Biochemist: The target is PilY2, a type 4 fimbrial biogenesis protein from Pseudomonadaceae.

Its sequence is: MKSLISSVLFLLVAFTANAETFEISGAVQRIELETSLITIDGKRYQLPNRVPESLVPTGGPVIYQLRPGSVIAASGSYATPFPKLDSVAILRQPSPEEQIQIQSEMDNE

The starting design, a 69-residue minibinder, is: SEMIREAIRANQRTFKTLAGLVPDLQELKARSSEPDEVEDIIIKTQTQMFITKMAIERLQAALEALENN

Predicted starting complex, target first:
């Protein structure tokens, strides 16, 4: 009776009322493997190397799959000195052309 | 606990439905005269998949806590 579209939209109203967590999305600007930090929109986040990619968890630690320009969705918890990511999904990887341009800019500085 | 199990199953069905749409949307993007608009829909679909998976995991954790004390 109800269309699948109507059911999907209704489920989008699901509550996310977890007071000590946060959700973000955006393009990764920098990955610092030695310190397990990534930068999104100018803010640094802890991303432990045990965290798998949420939608394809068999690919190993998600931090090794990220590149500057990767678009991600993530959730985490507040922590010091940086908020900590607990789950990460890769929504889009940069194109080969974008990777070359971004890598060229990083290599120059 | 039966209510939590039912919610888990509902979210699992939603996740499967959304996951099945992604290949179809990728095929549509390849044929579209407006591929950037289709890409935006793909990103939004995958974002909803992530949210749904998070909800499943939270429900599974809640169920485990209730059944184990």
């Amino acid at each position: 009776m109800k269309s699948l579209i109507s059911s999907v939209l209704f489920l989008l109203v699901a509550f996310t009322a977890n007071a000590e967590t946060f959700e973000i999305s955006g393009a990764v600007q920098r990955i610092e493997l030695e310190t397990s930090l990534i930068t999104i929109d100018g803010k640094r986040y802890q991303l432990p190397n045990r965290v798998p990619e949420s939608l394809v968890p068999t690919g190993g630690p998600v931090i090794y799959q990220l590149r500057p320009g990767s678009v991600i969705a993530a959730s985490g918890s507040y922590a010091t000195p940086f908020p900590k990511l607990d789950s990460v999904a890769i929504l889009r990887q940069p194109s080969p052309e974008e990777q070359i341009q971004i890598q060229s800019e990083m290599d120059n500085e | 606990s039966e209510m939590i199990r039912e919610a888990i199953r509902a979210n699992q069905r939603t996740f499967k439905t959304l996951a099945g749409l992604v290949p179809d949307l990728q095929e549509l993007k390849a044929r579209s005269s407006e591929p950037d608009e289709v890409e935006d829909i793909i990103i939004k679909t995958q974002t909803q998949m992530f949210i749904t998976k998070m909800a499943i995991e939270r429900l599974q954790a809640a169920l485990e806590a209730l059944e184990n004390n």

Where on the target does it sit?

Structural biologist: On a largely nonpolar patch of strands including Ala73, Ala89 and Leu91, beside a loop carrying Ser54 and Leu55. The target's Glu23 and Arg92 add charges. The binder meets this site mainly with its second helix. All the structures and outcomes we discuss are computed predictions, plausible but unverified by measurement.

Biochemist: Lys53→Met in the binder: keep or toss, binding-wise?

Structural biologist: Toss; predicted binding worsens greatly. Lys53, on the second helix, hydrogen-bonds to the backbone of the target's Ser54. Methionine has a similar length but cannot donate that bond, which may be why the mutant has no reliable placement on the target.

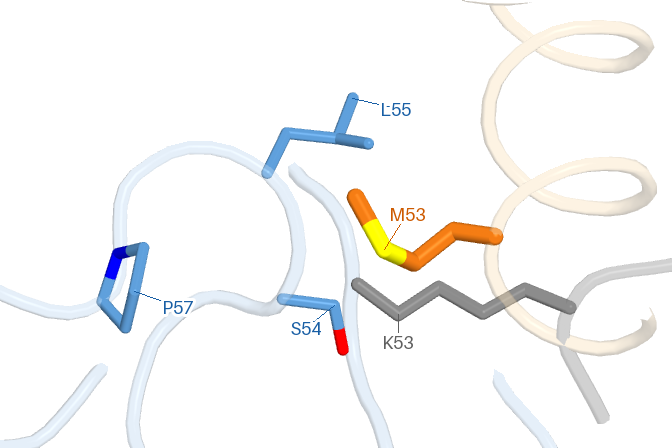
Lys53→Met near the target's Ser54, Leu55 and Pro57, with the old side chain gray, the new one orange and target residues blue. These views use one predicted model apiece and draw its polar contacts as dashes; some don't hold up in repeat predictions, and the text doesn't count them.

Biochemist: Is complex formation favoured or disfavoured by Thr47→Tyr?

Structural biologist: Favoured, in the prediction. Threonine, also on the second helix, only grazes the target's Leu91. Tyrosine rests against both Leu91 and Ala73, and the binder shifts position. The larger ring probably covers nonpolar surface that threonine cannot reach. This becomes the working design.

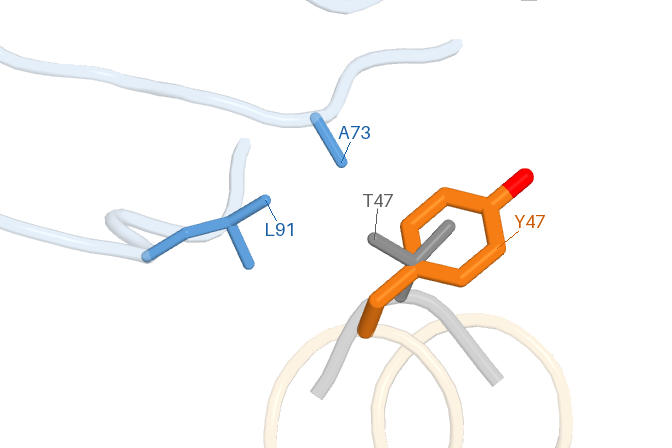
Thr47→Tyr beside the target's Ala73 and Leu91.

Biochemist: Suppose Gln46→Met is introduced next door. What happens to binding?

Structural biologist: It is expected to improve. Glutamine merely brushes the target's Leu55, Ile90 and Leu91, whereas methionine settles against both leucines as the binder shifts again. A flexible, greasy chain plausibly suits them better than an amide does. The replacement is carried forward.

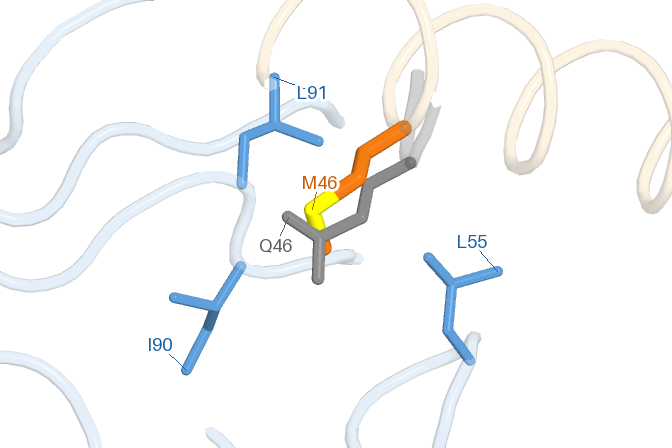
Gln46→Met with the target's Leu55, Ile90 and Leu91.

Biochemist: What consequence does Arg58→Pro have for binding?

Structural biologist: Predicted binding becomes weaker. Arg58 forms a salt bridge with the target's Glu23, while proline makes no lasting contact. Proline also lacks the backbone hydrogen that a helix relies on, so the cost may come from disturbing the second helix. Arginine stays.

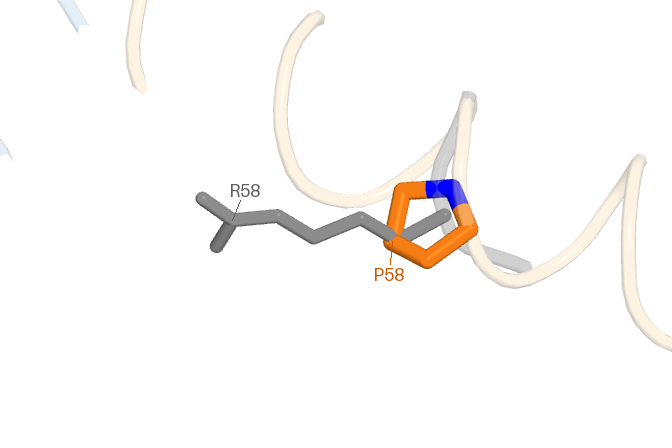
Arg58→Pro, with the old binder laid onto the new pose and no target residue near enough to draw.

Biochemist: With Glu39→Tyr, Met46→Ala, Tyr47→Gly and Met49→Leu together, does the binder become less sticky toward the target?

Structural biologist: Yes, far less sticky, as modelled. In the working design, Glu39 pairs with the target's Arg92, and the other three cover its Leu55, Ala73 and Leu91. The mutant finds no convincing fit. Alanine and glycine strip away nonpolar bulk, and glycine can loosen a helix, but no single replacement can be blamed. All are dropped.

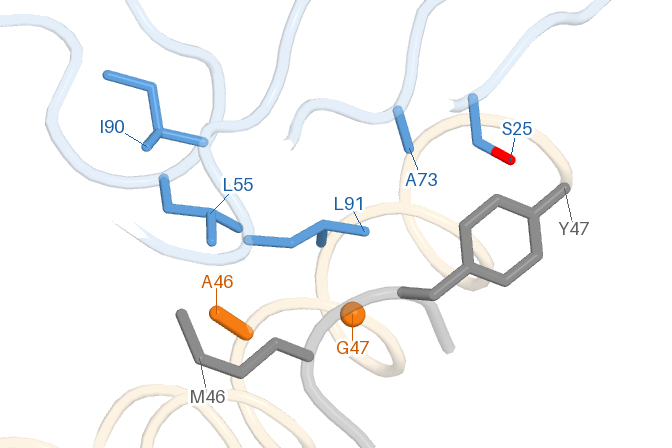
Met46→Ala and Tyr47→Gly with the target's Ser25, Leu55, Ala73, Ile90 and Leu91.

Biochemist: Tell me plainly whether Arg58→Lys helps or harms binding.

Structural biologist: Neither, really, in the prediction. Lysine keeps the positive charge but hardly reaches the target's Glu23. Losing the salt bridge at so little cost suggests that it contributes little. The working design keeps arginine.

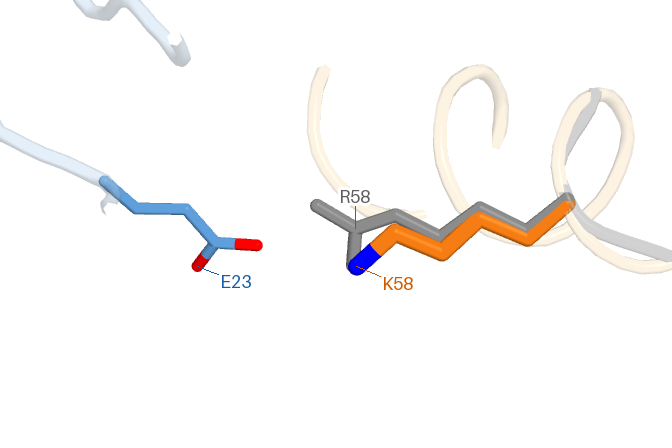
Arg58→Lys near the target's Glu23, with the old binder laid onto the new pose.

Biochemist: Glu39→Trp: keep or toss?

Structural biologist: Toss; computed binding worsens sharply. Glutamate lies against the target's Arg92 and forms a salt bridge with it. Tryptophan holds no consistent contact, and farther along the helix the binder's Lys53 loses its packing against the target's Ser54. The bulky ring may fit poorly here and unsettle the wider interface.

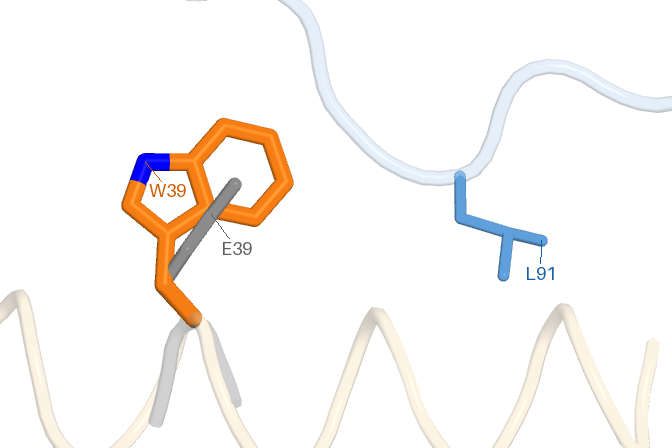
Glu39→Trp near the target's Leu91, with the old binder superimposed on the new pose.

Biochemist: Is complex formation favoured or disfavoured by combining Glu39→Asp, Ile43→Met, Met46→Lys and Phe50→Tyr?

Structural biologist: Favoured, as predicted, and all four enter the working design. Asp39 keeps the salt bridge to the target's Arg92, and Met43 lies on Leu91 and Arg92, as isoleucine does. Lys46 still contacts the target's Leu55 and Leu91, presumably through its hydrocarbon stem.

Tyr50 retains the ring's contacts with the target's Ser54, Ala73, Ala74, Ser87 and Ala89, loses Val88, and adds hydrogen bonds to the backbones and side chains of Ser75 and Ser87. Those bonds look attractive, but this mutant cannot show which replacement earns the gain.

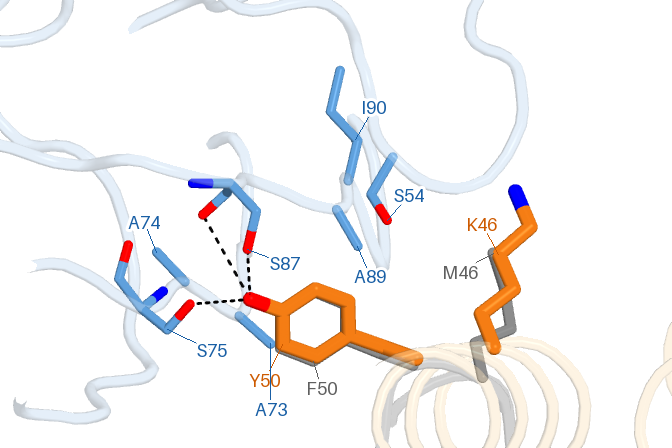
Phe50→Tyr and Met46→Lys among target residues including Ser54, Ala73, Ser75 and Ser87.

Biochemist: Suppose Arg13→Glu, Met43→Ile, Lys46→Met and Tyr50→Phe are introduced. What happens to binding?

Structural biologist: It is predicted to weaken, so the set is discarded. Positions 43 and 46 keep their target partners, while Phe50 keeps the ring contacts without the hydrogen bonds, and the binder shifts. Position 13, on the first helix, has no stable contact in either form, though reversing its charge could matter indirectly. The causes cannot be separated here.

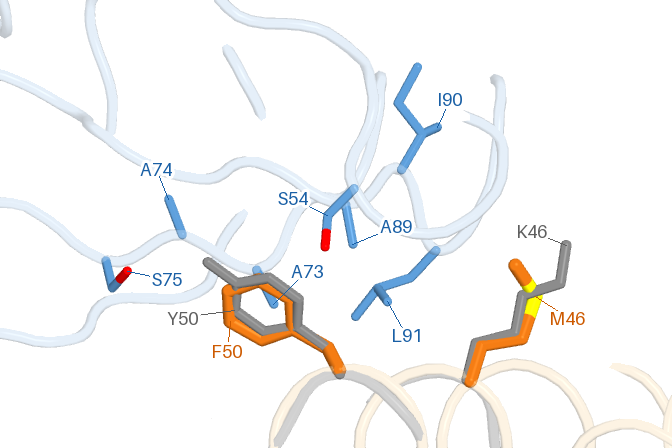
Tyr50→Phe and Lys46→Met near target residues including Ala73, Ser75 and Leu91, with the old binder laid onto the new pose.

Biochemist: What consequence does Asp40→His have for binding?

Structural biologist: Essentially none is predicted. Although position 40 is on the second helix, neither side chain engages the target consistently, which probably explains the indifference. Aspartate stays.

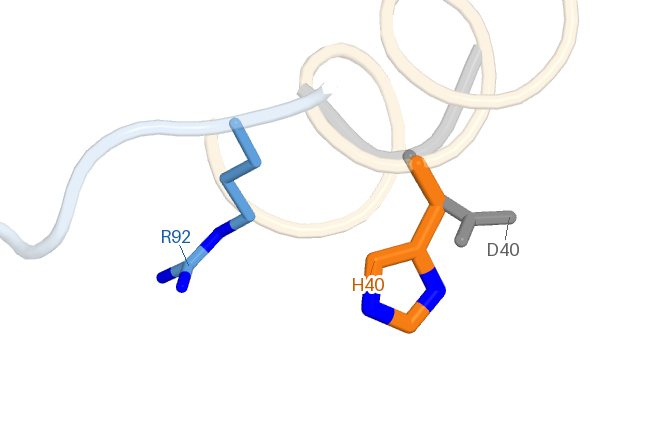
Asp40→His with the target's Arg92.

Biochemist: With Tyr50→Lys, does the binder become less sticky?

Structural biologist: Yes, much less sticky, by prediction. Tyrosine spreads over the target's Ala73, Ala74 and Ala89 and bonds to nearby serines, whereas the lysine mutant cannot be placed with confidence. Trading a broad ring for a charged chain probably leaves this patch poorly filled and risks burying an unpaired charge. Tyrosine stays.

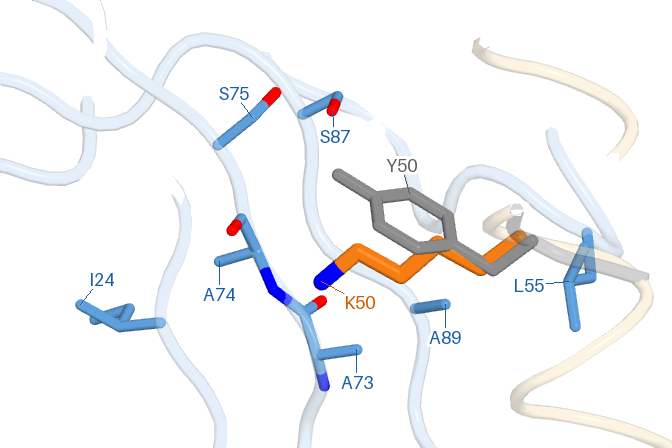
Tyr50→Lys near target residues including Ala73, Ala74, Ser75 and Ser87, with the mutant laid onto the earlier design's pose.

Biochemist: Tell me plainly whether Asp40→Met helps or harms.

Structural biologist: Neither; modelled binding is about the same. Like aspartate and histidine, methionine finds no lasting partner on the target, so extra nonpolar surface seems to go unused here. It is not adopted.

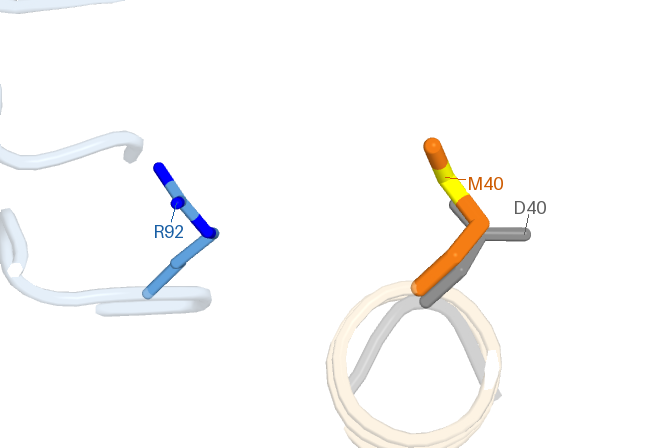
Asp40→Met with the target's Arg92.

Biochemist: Ser1→Asp, Asp24→Leu, Asp39→Glu and Tyr50→Phe together: keep or toss?

Structural biologist: Toss; predicted binding worsens. Position 1, at the chain's tip, and position 24, on the first helix, make no sustained target contact before or after. Glu39 touches the target's Arg92 without the salt bridge. Phe50 gains contact with the target's Val88 but loses the hydrogen bonds, and the binder shifts. Any of these replacements, or their combination, could be responsible.

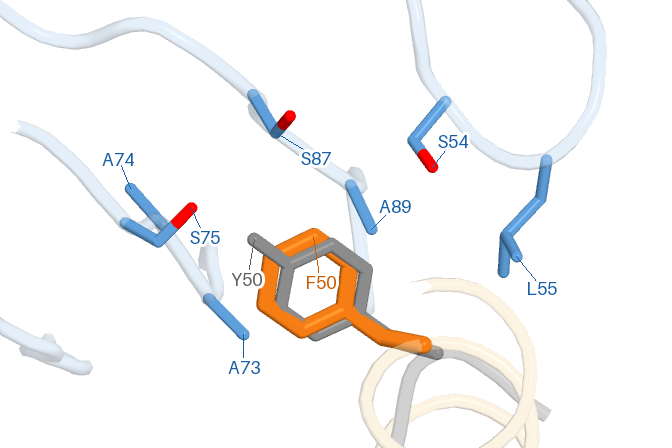
Tyr50→Phe among target residues including Ser54, Ala73, Ser75 and Ser87.

Biochemist: Is complex formation favoured or disfavoured by Asp39→Glu alone?

Structural biologist: Neither; predicted formation is about the same. The longer acid rests against the target's Arg92 instead of forming the salt bridge, so that exact pairing appears dispensable. The working design retains aspartate.

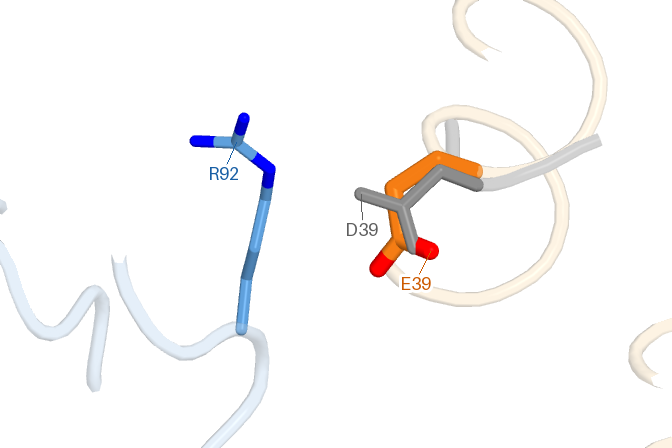
Asp39→Glu beside the target's Arg92.

Biochemist: Suppose Arg58→Ser is introduced. What happens to binding?

Structural biologist: Little change is expected. Serine gives up the salt bridge to the target's Glu23 and makes no steady contact in its place. Since both serine and lysine are tolerated, proline's penalty more likely reflects its effect on the helix. Arginine remains.

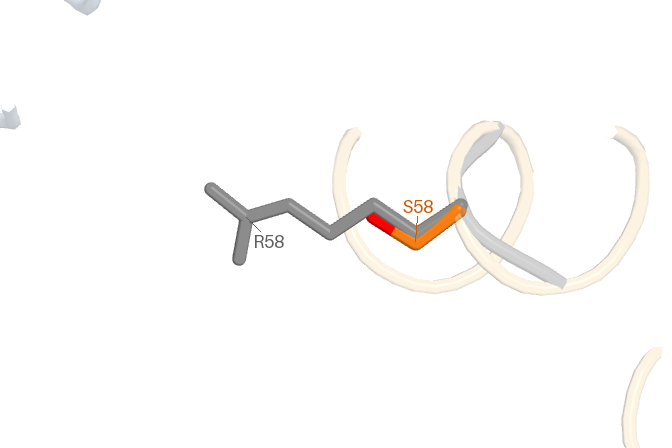
Arg58→Ser, with the old binder laid onto the new pose and no target residue near enough to draw.

Biochemist: What consequence does Tyr50→Phe have on its own?

Structural biologist: Hardly any for predicted binding, so tyrosine stays. Phenylalanine covers the same target residues but forms no hydrogen bonds to Ser75 or Ser87. The ring therefore seems to matter more than the hydroxyl, and this replacement alone does not explain the losses in the combined mutants containing it.

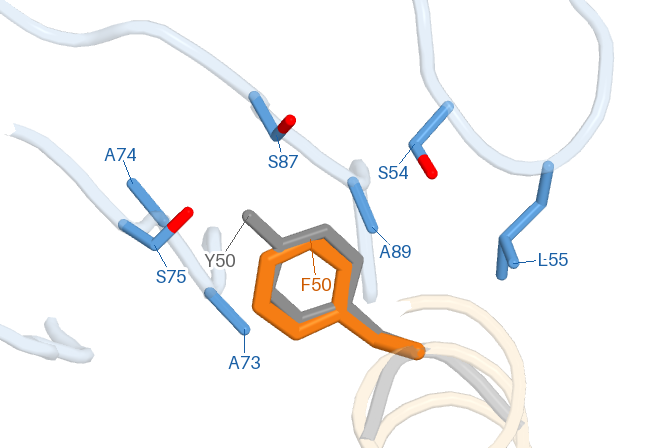
Tyr50→Phe near target residues including Ala73, Ser75 and Ser87, with the old binder superimposed on the new pose.

Biochemist: Which design is best overall?

Structural biologist: The one carrying Glu39→Asp, Ile43→Met, Gln46→Lys, Thr47→Tyr and Phe50→Tyr relative to the start. It is predicted to bind far better than the starting design, with a confidently modelled interface.

Its sequence is: SEMIREAIRANQRTFKTLAGLVPDLQELKARSSEPDEVDDIIMKTKYQMYITKMAIERLQAALEALENN

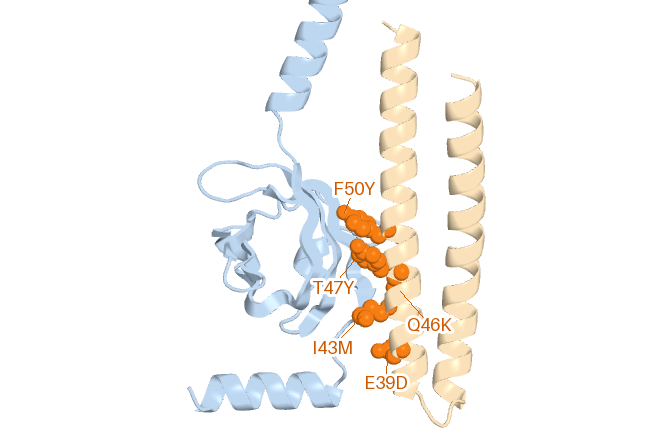
The whole final complex, with the target pale blue, the binder pale orange and side chains that differ from the start as orange spheres.

Biochemist: So what does this target want from a binder?

Structural biologist: The predictions favour a helix face that covers the target's alanines and leucines. That means an aromatic ring at binder position 50, either tyrosine or phenylalanine, and a large side chain such as tyrosine at 47, over the target's Ala73 and Leu91. Position 46 suits a long hydrocarbon stretch, from methionine or, in the final combination, lysine. The binder's Phe15 and Met49 against the target's Leu55, and Met43 against Leu91 and Arg92, complete the face, though their individual contributions are untested.

Among polar contacts, the predictions favour the binder's Lys53 reaching the backbone of the target's Ser54, and either acid at 39 beside the target's Arg92. Binder positions 40 and 58 allow some freedom. The things to avoid are methionine at 53, lysine at 50, tryptophan at 39, proline at 58 and, probably, stripping the bulk from 46 and 47.